# An antibody Fv against the helical face of a DUF7742 protein

A glutamine projecting from a helix, within reach of both antibody chains, marked the centre of the site on the DUF7742 domain-containing protein from Yoonia maritima.

Target sequence: MRPVQLADLEVAVWVLLAVPVPARHQMVIQLYQEASIAEQYRKTTGKLHPLYGNGTLMSAAQKHAMMPRNAFCDPDYLRCMAILATELSVDRDR

Starting Fv: VH: QVQLQQSGAELARPGASVKLSCKASGYTFTSYGINWVKQRTGQGLEWIGEIYPYLGRTYYNEKFKGKATLTADKSSSTAYMQLSSLTSEDSAVYFCTRGSLPVGEEFIPLAYWGQGTLVTVSA VL: QAVVTQESALTTSPGETVTLTCRSSTGAGIEDYIPNWVQEKPDHLFTGLIGGFDNRIPGVPARFSGSLIGDKAALTITGAQTEDEAIYFCALYSSPRLVFGGGTKLTVL

The predicted pose of the binder on its target:
Amino acid sequence: MRPVQLADLEVAVWVLLAVPVPARHQMVIQLYQEASIAEQYRKTTGKLHPLYGNGTLMSAAQKHAMMPRNAFCDPDYLRCMAILATELSVDRDR
Amino acid sequence: QVQLQQSGAELARPGASVKLSCKASGYTFTSYGINWVKQRTGQGLEWIGEIYPYLGRTYYNEKFKGKATLTADKSSSTAYMQLSSLTSEDSAVYFCTRGSLPVGEEFIPLAYWGQGTLVTVSA
Amino acid sequence: QAVVTQESALTTSPGETVTLTCRSSTGAGIEDYIPNWVQEKPDHLFTGLIGGFDNRIPGVPARFSGSLIGDKAALTITGAQTEDEAIYFCALYSSPRLVFGGGTKLTVL
Repeated sequence: MRPVQLADLEVAVWVLLAVPVPARHQMVIQLYQEASIAEQYRKTTGKLHPLYGNGTLMSAAQKHAMMPRNAFCDPDYLRCMAILATELSVDRDR
Repeated sequence: QVQLQQSGAELARPGASVKLSCKASGYTFTSYGINWVKQRTGQGLEWIGEIYPYLGRTYYNEKFKGKATLTADKSSSTAYMQLSSLTSEDSAVYFCTRGSLPVGEEFIPLAYWGQGTLVTVSA
Repeated sequence: QAVVTQESALTTSPGETVTLTCRSSTGAGIEDYIPNWVQEKPDHLFTGLIGGFDNRIPGVPARFSGSLIGDKAALTITGAQTEDEAIYFCALYSSPRLVFGGGTKLTVL
């Protein structure tokens, strides 16, 4: 996937908030796969992926149901952000 | 139709390693994780771990870290599990099953099972 | 290290309604998990029944249903049949972890 920016993470958090707690970690892995597939598709074809977007995390996340929330003091928002950040750091050691 | 075809029975000595295979067909292999499950005779099921083939990410039950190694070959749609440093406690039937996706109509996390591979470890 | 508890055995008769239950020993209760139900028939024949709480897998008879009852996940067989004699495993999912119960032997007489 393309380099992740803060706006990507906020949209991804909104997707996780619409997902049951026990499935949130798996949803993170799915979003990262979708964005990575879309980036590879664009690199090889020059086109947007018809299902997963332009290779950004934001475009992959936007096709899913979301629960928008702008409350940084919300513990659920922070827990979702923590899952996203933790799983993002795994790819740095490749 | 989704199918998971597992490799044949293994007979091994203590201290050896074996590599089991699980060939997937009837769906997009890289879109789902593959779970591995252990069943000893007359006992229940133990989850070993899961692999997500596209990213190559693996997650293990702590009990099996260092014992099991999960890999996948995307070009052949095949998942693998290597069991190392075999002991008699590793004698069991091992299953692969298709993992889950997050909430949605295709969220059927344990619908499709391989037929199992018997591993026998004897001195 | 969650422990998933199921009835060890249940007996029913053809046409009766039977309910199998599943709970976690961890303090947060069933809402921290997505329950799944799997059937084992002779010769290690595993078939998924219910996924994602109450989603019946294609081809599974309509007499099988999943639900939550209090702090437990439940598998209900409405109008049990002799072919339903099997071992039923509950699997509690909390990504990345999957934990199996000990299984319930259902006898249909």

All structures were modelled, and every statement about binding is a prediction drawn from those models rather than a measurement. Heavy and light chain residues carry the prefixes H: and L:, and target residues carry none. Numbering runs sequentially along each chain and follows no antibody scheme.

In the starting model, the central glutamine, Gln26, was met by H:Tyr52, H:Pro102, L:Tyr93 and L:Ser95. The light chain covered the beginning of its helix at Pro22 and His25, while CDR-H2 followed the helix towards Ile37 and reached across to Glu87. Each step mutated the best design so far, called the reference, and was compared with it.

## The surroundings of Gln26

Step 1, H:S100G + L:S94N, gave a predicted gain in binding. H:Ser100 in CDR-H3 had only grazed Gln26, whereas glycine formed a backbone hydrogen bond with it. In CDR-L3, asparagine turned a marginal contact with Pro22 into packing. Removing the serine side chain may have let the main chain approach Gln26, although the two contributions could not be separated. Both mutations entered the reference.

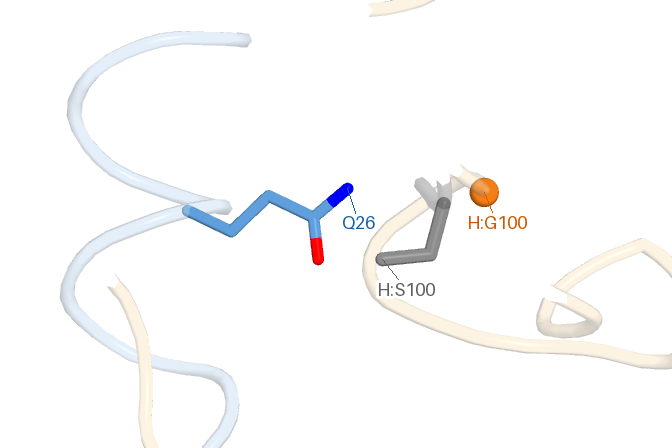
H:S100G beside Gln26, with the old side chain in gray, the new residue in orange and the target in blue. These views use one predicted model apiece and draw its polar contacts as dashes; the description keeps to bonds found in a majority of the models.

Computed binding fell sharply in step 2, H:G100Q + L:S95V, and the pair was discarded. The variant could not be placed reliably, so only the former contacts offered guidance. L:Ser95 had packed against His25 and Gln26 and made hydrogen bonds to His25 and the backbones of Pro22 and Gln26. Valine is branched and lacks a hydroxyl, while glutamine adds bulk where glycine had met Gln26. Either could have disturbed this close fit.

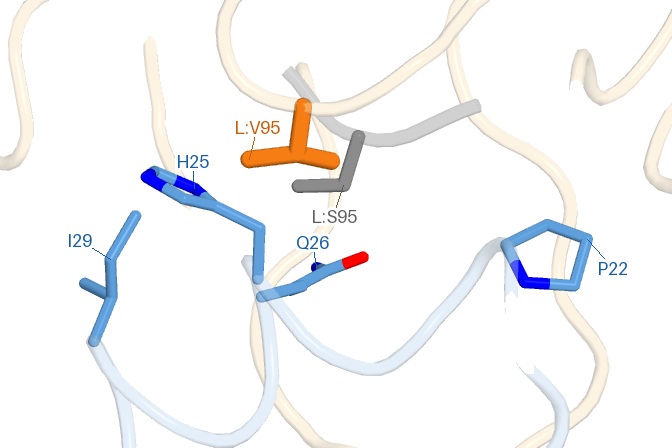
L:S95V with Pro22, His25, Gln26 and Ile29.

## The flanks at Met27 and Glu87

The calculation favored step 3, H:R57W + H:P102Y. In CDR-H2, H:Arg57 had formed a salt bridge with Glu87 but lay near the like charge of Arg92. Tryptophan gave up the bridge and rested against Ile29, Tyr32 and Arg92. In CDR-H3, proline had contacted Gln26, Met27 and Gln30. Tyrosine kept Met27, extended over the nonpolar Val19, Pro20 and Ala23, and made a backbone hydrogen bond to Gln30.

Elsewhere, the backbones of H:Thr30 and H:Ser31 bonded to Gln33 and H:Leu101 met Gln30, while L:Tyr93 lost its hydrogen bond to Gln26. Broader burial of nonpolar surface plausibly explained the gain. This design, now carrying four mutations, became the reference.

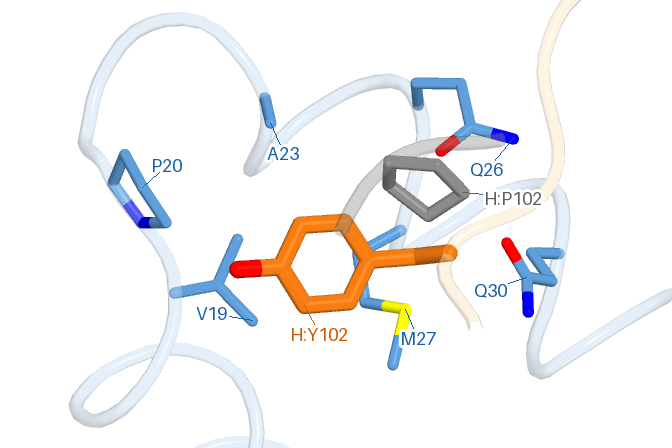
H:P102Y among Val19, Pro20, Ala23, Gln26, Met27 and Gln30.

Step 4, H:W57R + L:D54N, left computed binding essentially unchanged and was not adopted. The restored arginine recovered its salt bridge with Glu87 and its contact with Val90, at the expense of the tryptophan packing, and both CDR-H1 bonds to Gln33 disappeared. Neither L:Asp54 nor its replacement in CDR-L2 touched the target consistently. Charge pairing and aromatic packing therefore seemed to be of similar value here.

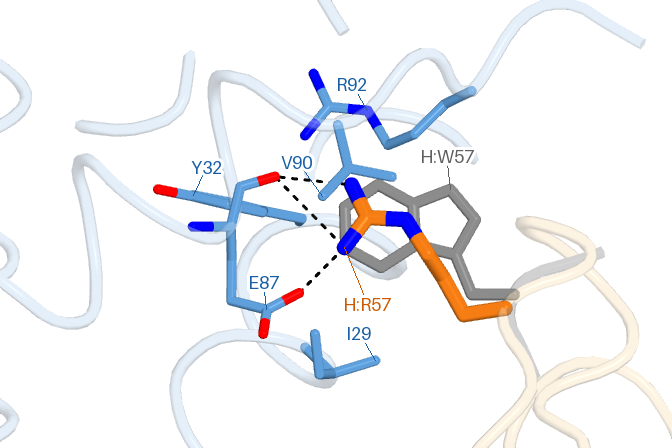
H:W57R with Ile29, Tyr32, Glu87, Val90 and Arg92.

For step 5, H:I34M + H:W57R, the predicted effect was again neutral, and the reference stood. Arginine now paired with both Glu87 and Asp91, while H:Met34, like the isoleucine before it, made no lasting target contact. The two reversions suggested that tryptophan was dispensable for the gain in step 3, although each carried a second mutation.

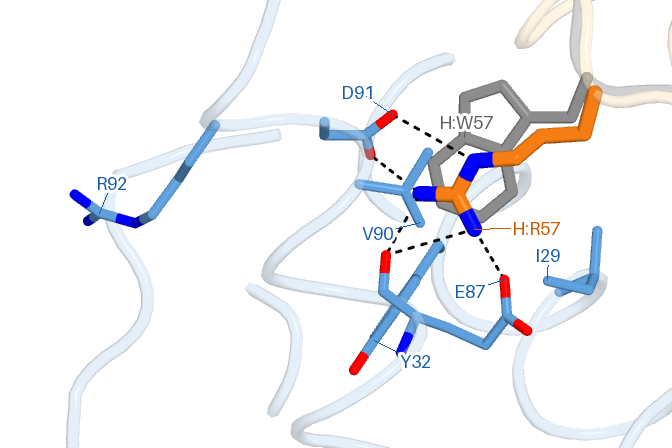
H:W57R with Ile29, Tyr32, Glu87, Asp91 and Arg92.

## Heavy chain aromatics along the helix

Step 6, H:Y59R + L:I34L, produced a large predicted loss and was rejected. H:Tyr59 in CDR-H2 had lain against His25, Ile29 and Glu87 and hydrogen bonded to the glutamate. Arginine merely brushed His25 and formed no salt bridge with Glu87, despite its complementary charge. In CDR-L1, leucine retained Pro22 but lost Ala23, and the CDR-H1 bonds to Gln33 also vanished. Both positions thus gave up packing without gaining anything in return.

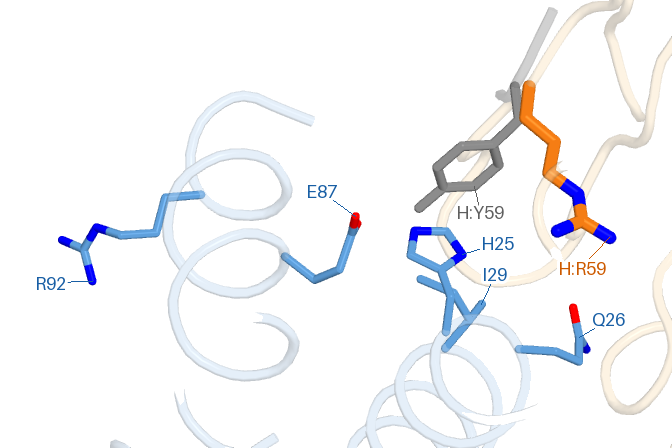
H:Y59R with His25, Gln26, Ile29, Glu87 and Arg92.

Step 7, H:G100M + H:Y102R, was strongly disfavored by the calculation and went no further. The Fv shifted on the target, and neither new residue held a steady contact. The glycine bond to Gln26 was lost, as were the tyrosine's nonpolar packing and its backbone bond to Gln30. Methionine may have been too large for its position, and arginine too polar for the patch around Met27.

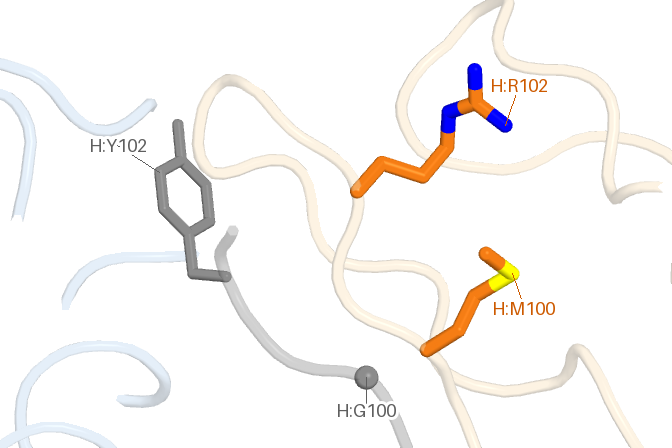
H:G100M + H:Y102R, with the earlier binder superposed on the new pose and no target residue near enough to be drawn.

In step 8, H:Y52R + H:Y102R, computed binding dropped steeply, leaving the reference in place. No dependable model of the complex emerged. H:Tyr52 had covered Ile29, and H:Tyr102 the patch from Val19 to Met27. Both mutations put a charge where a ring had met hydrophobic side chains, which probably made the interface costly to desolvate.

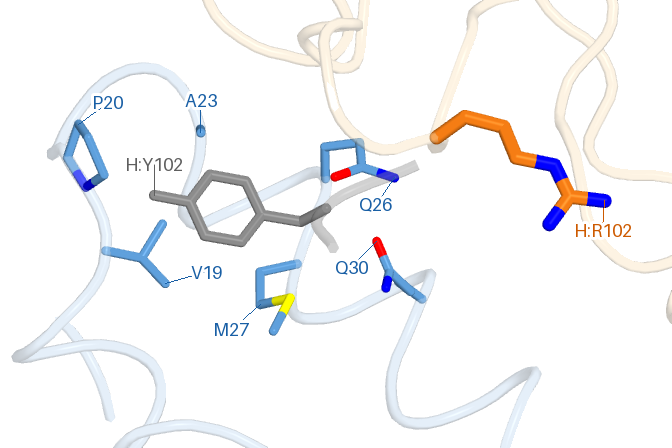
H:Y102R superposed on the earlier pose, with Val19, Pro20, Ala23, Gln26, Met27 and Gln30.

Step 9, H:Y102M + H:F107W, made no appreciable difference to predicted binding and was not retained. Methionine preserved the Met27 contact and the backbone bond to Gln30 but no longer reached Val19, Pro20 or Ala23. Further along CDR-H3, tryptophan replaced the phenylalanine's packing against Gln26 with a hydrogen bond. Either an uncharged, hydrophobic contact with Met27 was sufficient, or the new bond offset the lost surface.

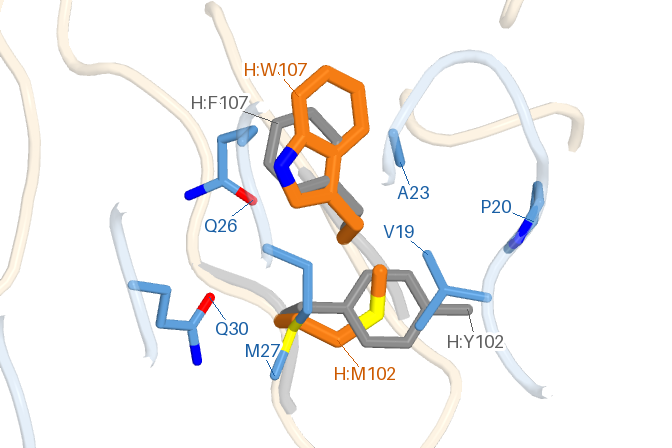
H:Y102M + H:F107W with Val19, Pro20, Ala23, Gln26, Met27 and Gln30.

## The two ends of the helical site

Step 10, H:Y54I + H:L55H, was predicted to diminish binding and was set aside. Isoleucine touched the same residues as H:Tyr54, namely Gln33, Ser36 and Ile37. Its CDR-H2 neighbour, now histidine, left the leucine's contacts with Tyr32 and Gln33 and hydrogen bonded to Ser36. At the other end of the site, L:Ser95 lost its backbone bond to Pro22. The new polar contact apparently did not repay these losses, though the smaller surface of isoleucine may also have mattered.

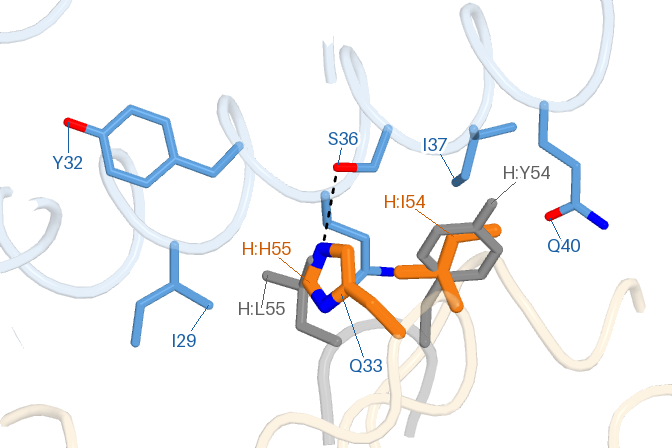
H:Y54I + H:L55H with Tyr32, Gln33, Ser36, Ile37 and Gln40.

The predicted effect of step 11, L:Y33W + L:S95Y, was strongly negative, and the reference was kept. The orientation of the variant on the target was uncertain. L:Tyr33 had only skimmed Pro22, whereas L:Ser95 had been closely bonded to the first turns of the helix. Crowding by a ring in place of serine was a reasonable explanation, but an effect of tryptophan on CDR-L1 could not be excluded.

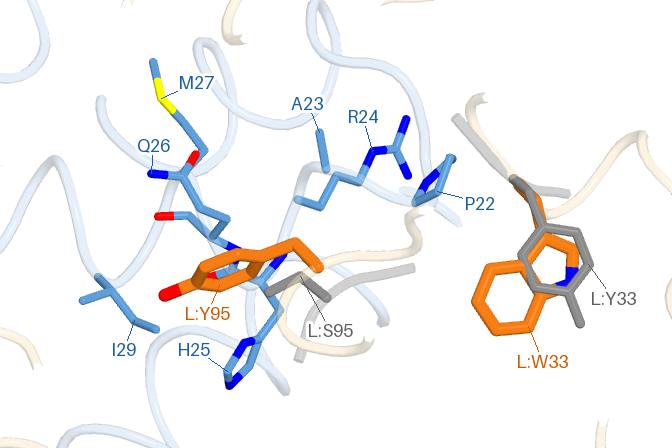
L:Y33W + L:S95Y superposed on the earlier pose, with Pro22 through Met27 and Ile29.

## The surface around His25 and Ile29

Step 12, H:W57I + H:Y59F, sent computed binding far down and was not carried forward. Isoleucine kept Ile29 and Arg92 but lost Tyr32. Phenylalanine still lay against His25 and Ile29, yet without the hydroxyl it no longer engaged Glu87. With neither position bonding to that glutamate, this flank may have lacked a polar anchor, in addition to having less packing.

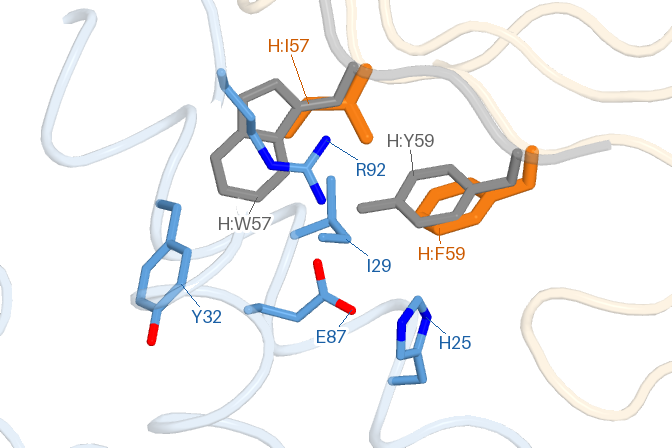
H:W57I + H:Y59F with His25, Ile29, Tyr32, Glu87 and Arg92.

Step 13, L:I34N + L:S95R, brought a large predicted loss and was likewise dropped. In a shifted complex, arginine made none of the serine's contacts with Pro22, His25 or Gln26 and only glanced off Thr86. Asparagine held Pro22 but not Ala23, and CDR-H1 released Gln33. Together with the valine and tyrosine variants, this suggested that the space occupied by L:Ser95 suited only a small side chain.

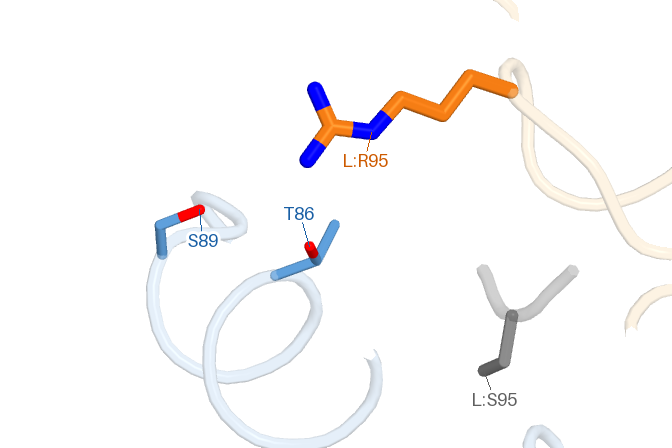
L:S95R near Thr86 and Ser89, with the earlier binder superposed on the new pose.

## Heavy chain contacts from Gln26 to Ile37

Step 14, H:L101F + H:Y102R, was predicted to diminish binding greatly, so the reference remained. Phenylalanine contacted Gln33 where leucine had contacted Gln30. Arginine left the nonpolar patch and hydrogen bonded to the target's Tyr52, while H:Val103 took over the contacts with Met27 and Gln30. This rearrangement of CDR-H3 was consistent with a patch that accommodated tyrosine or methionine more readily than a charge.

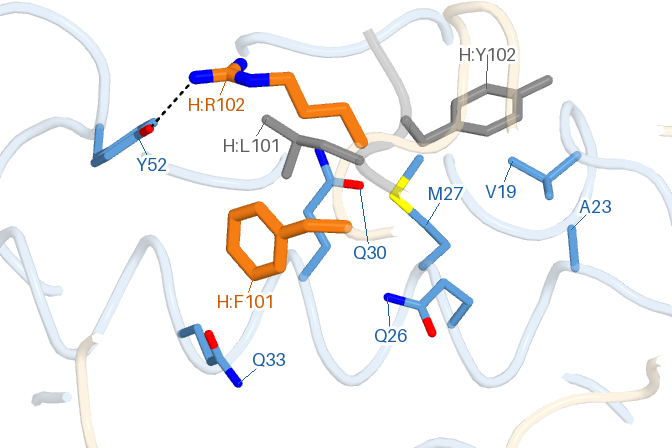
H:L101F + H:Y102R with target residues Val19, Ala23, Met27, Gln30, Gln33 and Tyr52.

Step 15, H:Y54Q + H:Y59L, was heavily disfavored by the calculation and was discarded. The new contacts could not be read, because no trustworthy placement was found. Glutamine removed the ring that had lain over Gln33, Ser36 and Ile37, and leucine could not reproduce the hydrogen bond to Glu87. CDR-H2 may thus have lost support at both ends.

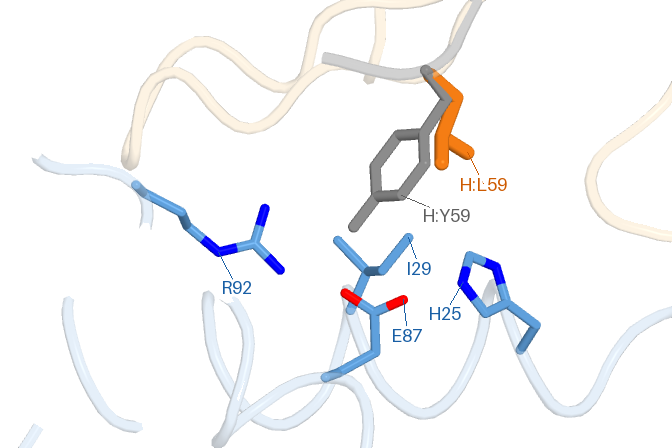
H:Y59L superposed on the earlier pose, with His25, Ile29, Glu87 and Arg92.

With step 16, H:Y54N + H:F107S, computed binding fell markedly, and neither mutation was kept. This complex was also too uncertain to interpret. Smaller polar residues had replaced two rings, one over Gln33, Ser36 and Ile37 and the other against Gln26. Although most of these target residues are polar, they seemed to be better served by broad packing surfaces.

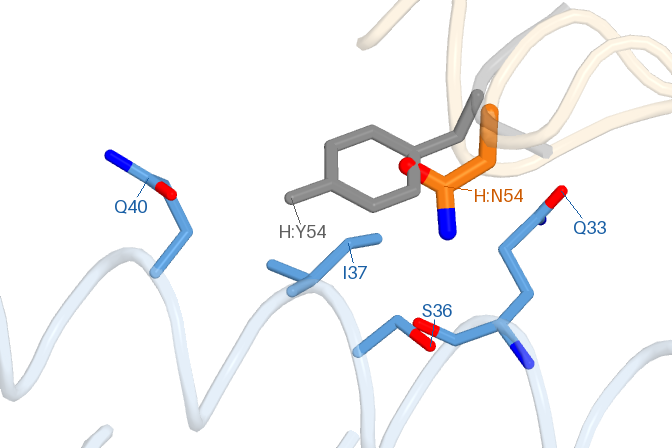
H:Y54N superposed on the earlier pose, with Gln33, Ser36, Ile37 and Gln40.

## The interface as a whole

The best design was that of step 3, which combined H:R57W + H:S100G + H:P102Y + L:S94N. Its interface was modelled with confidence, and its predicted gain over the starting Fv was large.

Final Fv: VH: QVQLQQSGAELARPGASVKLSCKASGYTFTSYGINWVKQRTGQGLEWIGEIYPYLGWTYYNEKFKGKATLTADKSSSTAYMQLSSLTSEDSAVYFCTRGGLYVGEEFIPLAYWGQGTLVTVSA VL: QAVVTQESALTTSPGETVTLTCRSSTGAGIEDYIPNWVQEKPDHLFTGLIGGFDNRIPGVPARFSGSLIGDKAALTITGAQTEDEAIYFCALYNSPRLVFGGGTKLTVL

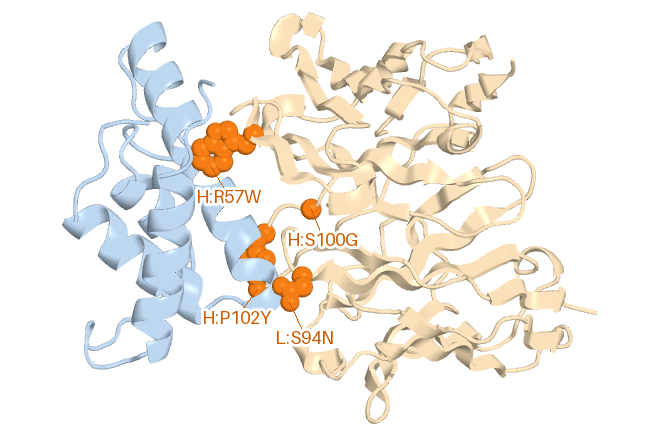
The whole final complex, with the target in pale blue, the binder in pale orange and the side chains that differ from the start as orange spheres.

Because mutations always came in pairs, preferences at single positions remained inferences. Near Pro22, His25 and Gln26, the predictions favored small residues able to hydrogen bond at close range, namely L:Ser95 and H:Gly100, with packing from L:Ile34 and L:Asn94. Around this centre they favored large, mostly aromatic side chains: H:Tyr52 on Ile29, H:Tyr54 and H:Leu55 along Tyr32 to Ile37, and phenylalanine or tryptophan at H:107 against Gln26. H:Tyr59 supplied both a ring for His25 and Ile29 and a hydroxyl for Glu87.

At H:102 the calculations preferred an uncharged cover for Met27, either tyrosine or, alongside H:Trp107, methionine. H:57 accepted tryptophan packing or an arginine salt bridge about equally. The predictions argued against added bulk at L:95 or H:100, arginine at H:52, H:59 or H:102, removal of the H:Tyr59 hydroxyl, and smaller polar residues in place of the rings at H:54 and H:107.